Designing a minibinder for a phosphate-binding protein

The surface covered by the binder was largely helical, with aromatic and methionine side chains set among serines, glutamines and arginines. It belonged to a phosphate ABC transporter substrate-binding protein from Alteromonadales.

Target sequence: MLVSIGVSASVYATHDDVVIVAHYQQGELKLTKSEISNLFMGGVLKHGLTPVALPPENLTRVLFNTKVIGLTESRIQSYWAQMRFSGRKKPPQEFKTEAELLQYIEQTPGTIAYLSAKTEIPEQLIKVYSTVQF

Starting binder, 93 residues: DDDDDDGEDSPYVRRALKPFRKRLKKALNKLFDEYQEKMGGGDEDASEEYFKDVQKVAKKYIKLLKKIAKKHGISRKHKKVRKLMKFLKFLAQ

In silico complex, binder last:
Amino acid sequence: MLVSIGVSASVYATHDDVVIVAHYQQGELKLTKSEISNLFMGGVLKHGLTPVALPPENLTRVLFNTKVIGLTESRIQSYWAQMRFSGRKKPPQEFKTEAELLQYIEQTPGTIAYLSAKTEIPEQLIKVYSTVQF
Amino acid sequence: DDDDDDGEDSPYVRRALKPFRKRLKKALNKLFDEYQEKMGGGDEDASEEYFKDVQKVAKKYIKLLKKIAKKHGISRKHKKVRKLMKFLKFLAQ
Repeated sequence: MLVSIGVSASVYATHDDVVIVAHYQQGELKLTKSEISNLFMGGVLKHGLTPVALPPENLTRVLFNTKVIGLTESRIQSYWAQMRFSGRKKPPQEFKTEAELLQYIEQTPGTIAYLSAKTEIPEQLIKVYSTVQF
Repeated sequence: DDDDDDGEDSPYVRRALKPFRKRLKKALNKLFDEYQEKMGGGDEDASEEYFKDVQKVAKKYIKLLKKIAKKHGISRKHKKVRKLMKFLKFLAQ
């Protein structure tokens, strides 16, 4: 039954947002957009966080790439092809669904991921960045 | 891709392509290092400039790969040439 029609417009605006969550047990942590971009593109942060990802064409990944990294999927793949050729770094491990990715980071300290802003965040994970505007 | 080398003996082709691969790696590393330095400054144009420069390098090295293959009598359909060409064409798009 399609009883939630009136909610769709407001929900779509919220659905355009992503949150970055970490399994980080040393207190509060906030990261800048630049630090998150650097980390997911194979950089190193002193916090020792390991990024994980969703597969290409996943909507949340598309939103993360455009709103946080500022790159198309084609350019992300070009970048990683270069990193592989140069022997520098490998892309983050991919999980098929948000549910699988969330389950993994809940169980794995030191990991960081992007999720839809609608996703309920378990207490052991912290939000380190959000595209949600106030 | 080392898995496609499967132990087949192609020392002539490997030796002929080694300087090319080293030059290409050096060129791409220079672009990456410049990009990485600019990223920390919030430069919104750094990514566009980087990927445009990667395209330019890739197009240049496609031409160079064809020349090197011809110079050494290596078929463009040779497995090692095809892999490099596929990589470069992917970067050039």

Nothing was measured: the structures were computed, and each mutation's effect was inferred from how a prediction model rated the interface.

At the start, the binder's first helix lay against target Tyr79, Met83, Phe85, Ser86 and Arg88. Its second reached Leu71, Arg75, Tyr79 and Gln82, and its third covered the stretch from Gln77 to Phe85.

1. With G40L, V54R and F87L, one in each helix, predicted affinity was higher than at the start. Leu40 reached target Asn38, where glycine had made no steady contact. Val54 had rested against target Gln82, whereas the longer, polar Arg54 hydrogen-bonded to the side chain and backbone of Ser78. Leu87 kept the phenylalanine's contacts with target Ala81 and Phe85 but not Gln82. No mutation could be credited alone, and all three entered the current lead.

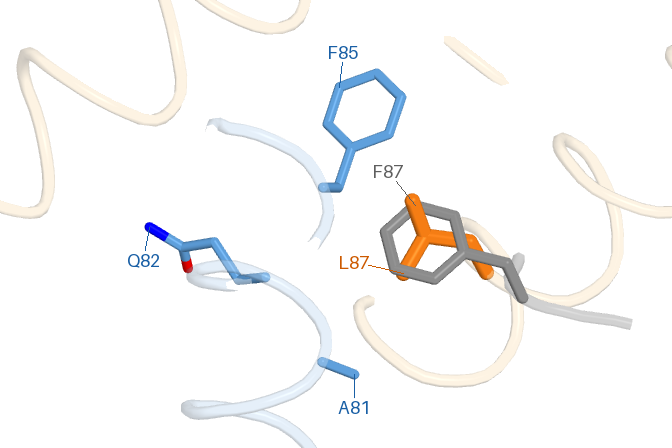
F87L is shown beside target Ala81, Gln82 and Phe85, with the old side chain gray, the new one orange and target residues blue. Only one of the repeated predictions is pictured each time, with dashes for its possible hydrogen bonds; some don't hold up in repeat predictions, and the text doesn't count them.

2. E48W, in the second helix, left predicted affinity about the same. Glu48 had formed a salt bridge with target Arg75 at the start, but in the current lead it had no steady partner, and tryptophan found none either. The mutation was dropped.

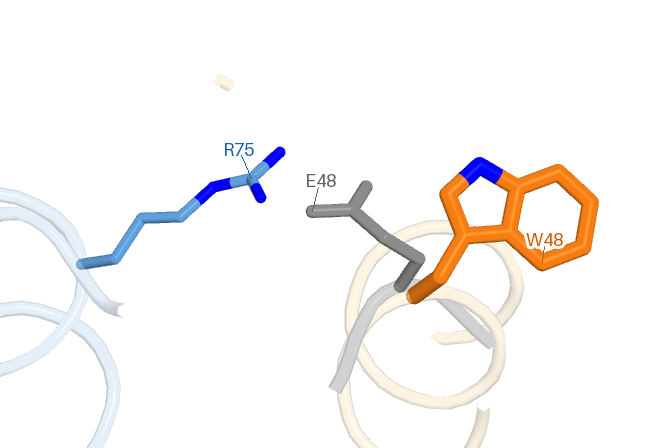
E48W is shown with target Arg75.

3. The candidate carrying P11K and F90M was about as likely to bind, by the model, and was not kept. Neither residue at first-helix position 11 engaged the target. In the third helix, Phe90 had covered target Gln77, Ser78 and Ala81, while methionine touched only Ser78, suggesting that the ring's broader coverage was dispensable.

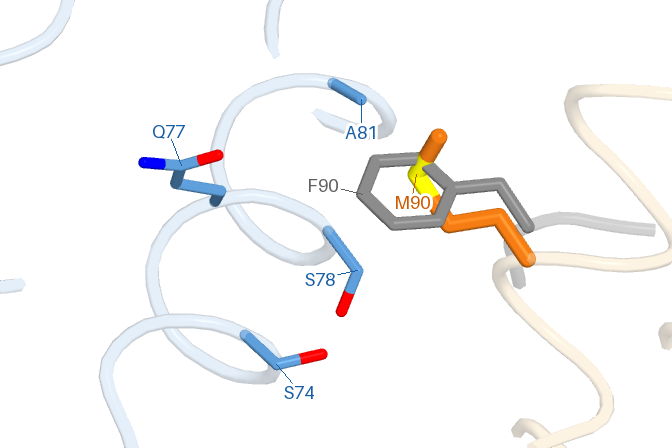
F90M is shown with target Ser74, Gln77, Ser78 and Ala81.

4. L28I and N29D, neighbors in the first helix, lowered predicted affinity and were discarded. Ile28 still met target Gln82 and Phe85 but lacked leucine's backbone hydrogen bond to Gln82. Asp29 turned asparagine's hydrogen bond with target Arg88 into a salt bridge. Binder Leu84 also lost target Phe85. Isoleucine branches close to the backbone and may have fitted less well, though the mutations were not separated.

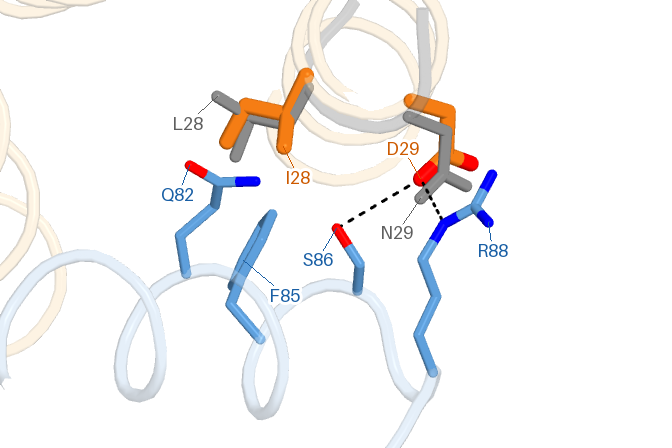
L28I and N29D are shown with target Gln82, Phe85, Ser86 and Arg88.

5. L87H made the binder far less likely to bind, by the model. Histidine still touched target Phe85 but lost Ala81, and binder Tyr50 no longer leaned against target Gln82. A polar ring probably suited this nonpolar spot poorly, given that leucine and phenylalanine had each reached both Ala81 and Phe85. Leu87 stayed.

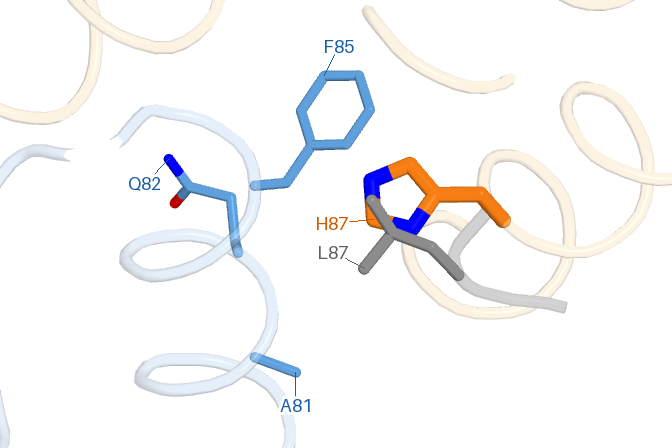
L87H is shown with target Ala81, Gln82 and Phe85.

6. After R54N, predicted affinity was lower. Arginine had lain along target Ser78 and hydrogen-bonded to it, while asparagine only grazed Gln82. Binder Gln36 also lost hydrogen bonds to target Asn38, Met41 and Tyr79. Polarity apparently needed to come with reach, and Arg54 was retained.

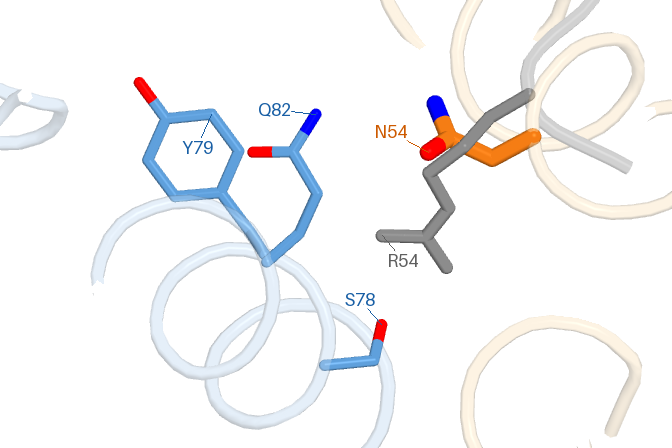
R54N is shown with target Ser78, Tyr79 and Gln82.

7. L91D, in the third helix, gave a much lower predicted affinity and was rejected. Leucine had nestled against target Ser78 and Gln82. Aspartate hydrogen-bonded to both, but binder Leu28, Tyr35 and Gln36 each lost an interaction. Partly burying a charge probably cost more than the new bonds repaid: polar target residues need not favor a polar partner.

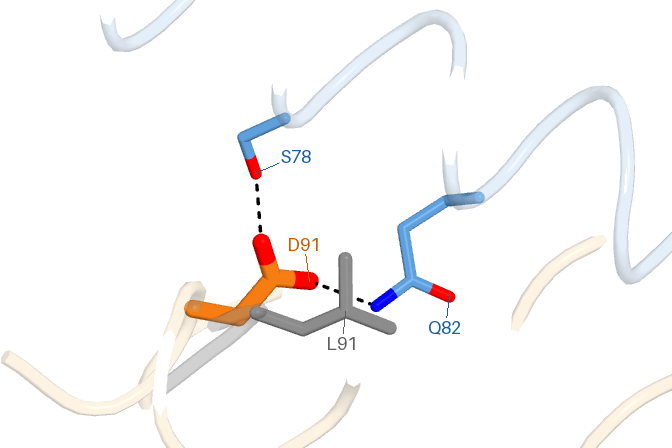
L91D is shown with target Ser78 and Gln82.

8. The combination of L28K, F32Y and F90Y was far less likely to bind, by the model, and was abandoned. Leu28 had contacted target Gln82 and Phe85; Phe32, Tyr79, Met83 and Arg88; and Phe90, Gln77, Ser78 and Ala81. The mutant could not be placed reliably, so its contacts were unknown. Adding a charge and hydroxyls to a nonpolar face was a plausible cause, but no single mutation could be blamed.

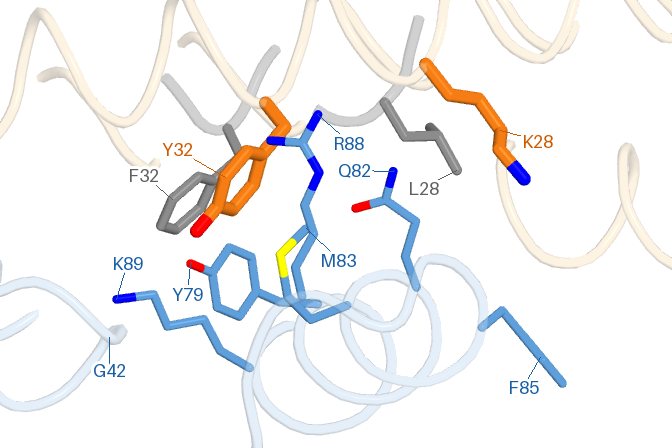
F32Y and L28K are shown with target Gly42, Tyr79, Gln82, Met83, Phe85, Arg88 and Lys89.

9. M39L, in the first helix, raised predicted affinity and joined the current lead. Leucine touched target Ser37 and Asn38 just as methionine had, while binder Tyr35 gained target Met41 and binder Tyr50 lost some contact with Gln82. The less flexible leucine may have settled this edge, although the contacts did not clearly explain the gain.

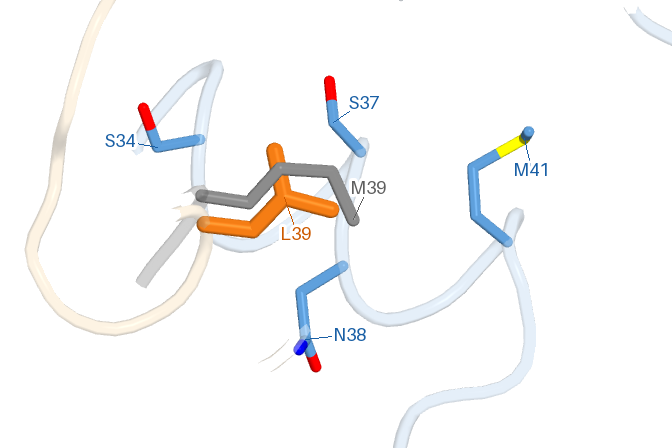
M39L is shown with target Ser34, Ser37, Asn38 and Met41.

10. Q36H with L39M produced no clear change in predicted affinity. In the first helix, His36 preserved glutamine's hydrogen bonds to target Asn38, Tyr79 and the Met41 backbone, lost the one to Gly43, and pressed against Asn38, Met41 and Gly42. Met39 kept leucine's partners. Histidine may have offset the return to methionine, but neither was adopted.

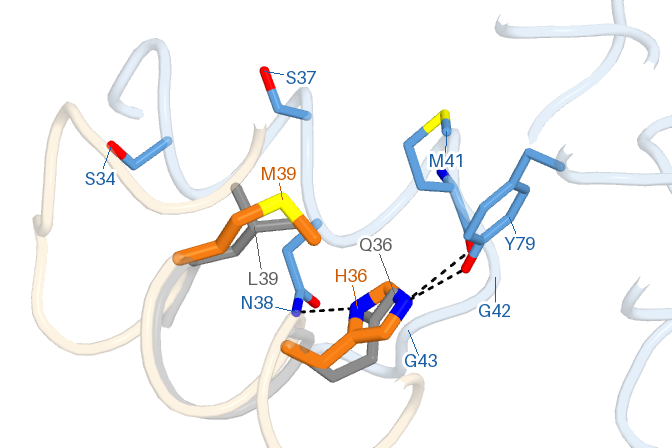
Q36H and L39M are shown with target Ser34, Ser37, Asn38, Met41, Gly42, Gly43 and Tyr79.

11. For R21E, K25L and L39K, all in the first helix, predicted affinity fell sharply. Position 21 only brushed target Phe85 before and after, and Leu25 added Ser86 to lysine's contact with Phe85. Lys39 traded leucine's snug fit against target Ser37 and Asn38 for a hydrogen bond to Ser37. That loss of nonpolar cover was a possible but unisolated cause, and the set was dropped.

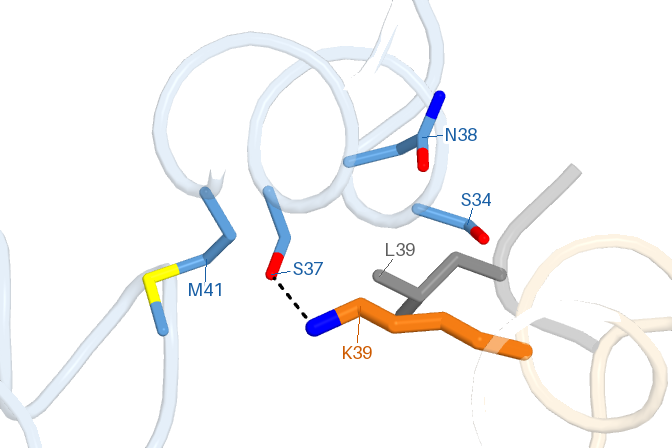
L39K is shown with target Ser34, Ser37, Asn38 and Met41.

12. K25M, Q36A and L39I left the binder about as likely to bind, by the model, and were not carried forward. Met25 only skimmed target Phe85 and Ser86, Ala36 gave up all of glutamine's hydrogen bonds, and Ile39 sat loosely near target Ser37 and Tyr79. New backbone hydrogen bonds from binder Leu40 to target Ser37 and Asn38 may have compensated.

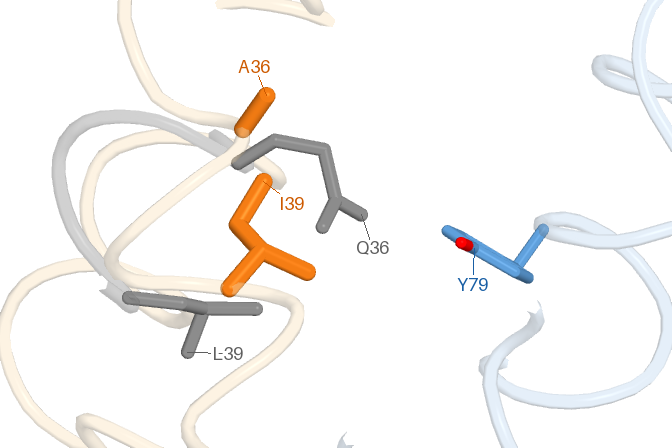
Q36A and L39I are shown with target Tyr79, with the old binder overlaid on the new pose.

13. With F32V and F90M, the binder was more likely to bind, by the model, and both entered the current lead. Val32 kept target Met83 and Arg88 but released Tyr79, Met90 again touched only Ser78, and binder Leu39 gained target Met41. F90M had made little difference in candidate 3, hinting that the smaller valine helped the first helix seat, but F32V was never tested alone.

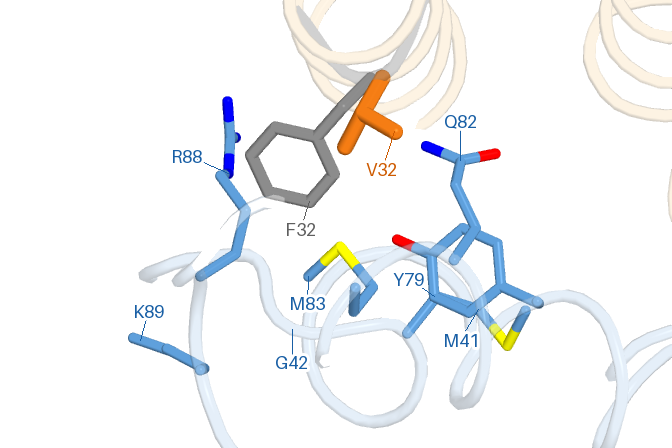
F32V is shown with target Met41, Gly42, Tyr79, Gln82, Met83, Arg88 and Lys89.

14. Predicted affinity held level with N29D, Y35F and Y50F, so none was kept. Asp29 replaced asparagine's hydrogen bond to target Arg88 with a salt bridge and bonded to Ser86. Both phenylalanines stayed against target Tyr79. Phe35 added Met41, while second-helix Phe50 lost tyrosine's hydrogen bond to Gln82. The rings seemed to matter more than their hydroxyls.

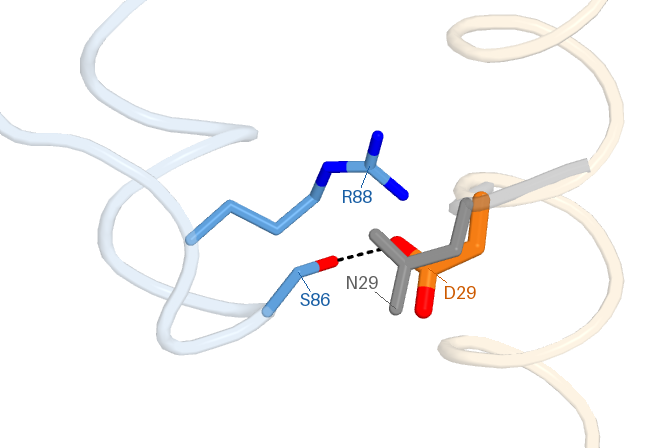
N29D is shown with target Ser86 and Arg88.

15. Y50F and Q55A, in the second helix, made no appreciable difference to predicted affinity and were set aside. Phe50 again kept target Tyr79 and lost the bond to Gln82, which binder Arg54 took up, perhaps in compensation. Position 55 had no steady target contact as either residue.

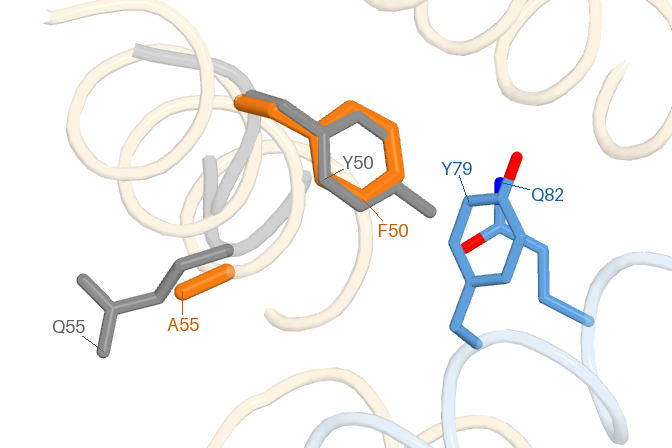
Y50F and Q55A are shown with target Tyr79 and Gln82.

16. Pairing N29D with Y61H left predicted affinity essentially unchanged, and the current lead stood. Asp29 again bonded to target Ser86 and formed a salt bridge with Arg88, while second-helix position 61 stayed off the interface. The salt bridge apparently offered little over asparagine. Its neutral showing here also cast suspicion on L28I in candidate 4.

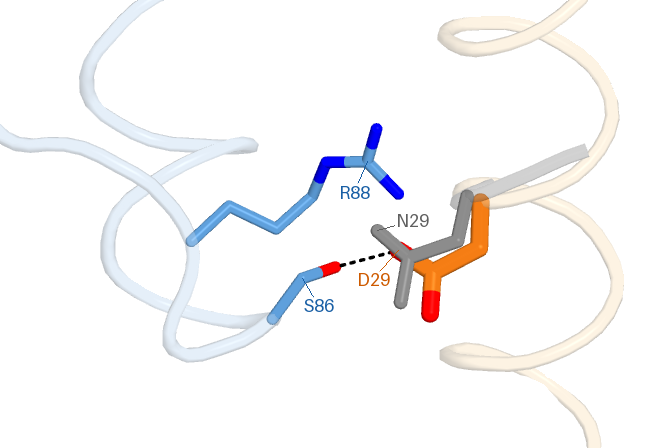
N29D is shown with target Ser86 and Arg88.

The best design was candidate 13, carrying F32V, M39L, G40L, V54R, F87L and F90M. Its modelled interface was confident, and its predicted affinity was far higher than at the start.

Final binder: DDDDDDGEDSPYVRRALKPFRKRLKKALNKLVDEYQEKLLGGDEDASEEYFKDRQKVAKKYIKLLKKIAKKHGISRKHKKVRKLMKLLKMLAQ

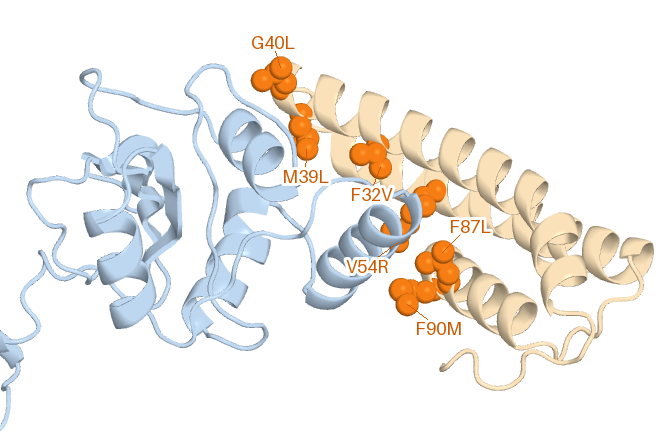
The whole final complex is shown with the target pale blue, the binder pale orange and side chains that differ from the start as orange spheres.

For this target, the predictions favored nonpolar cover around Ala81, Gln82 and Phe85, supplied by binder Leu24, Leu28, Leu84, Leu87 and Leu91. They also favored the long, hydrogen-bonding Arg54 near target Ser78, and Leu39 against target Ser37 and Asn38. Leu40, Val32 and Met90 arrived only in favorable combinations. Aromatic rings at binder positions 35 and 50 covered target Tyr79, while Asn29 and Asp33 met target Arg88.

The clearest changes to avoid were histidine at binder position 87, aspartate at 91 and asparagine at 54. Lysine at 28 or 39 was suspect, though seen only alongside other mutations. Overall, the predictions favored keeping close nonpolar contacts over trading them for hydrogen bonds.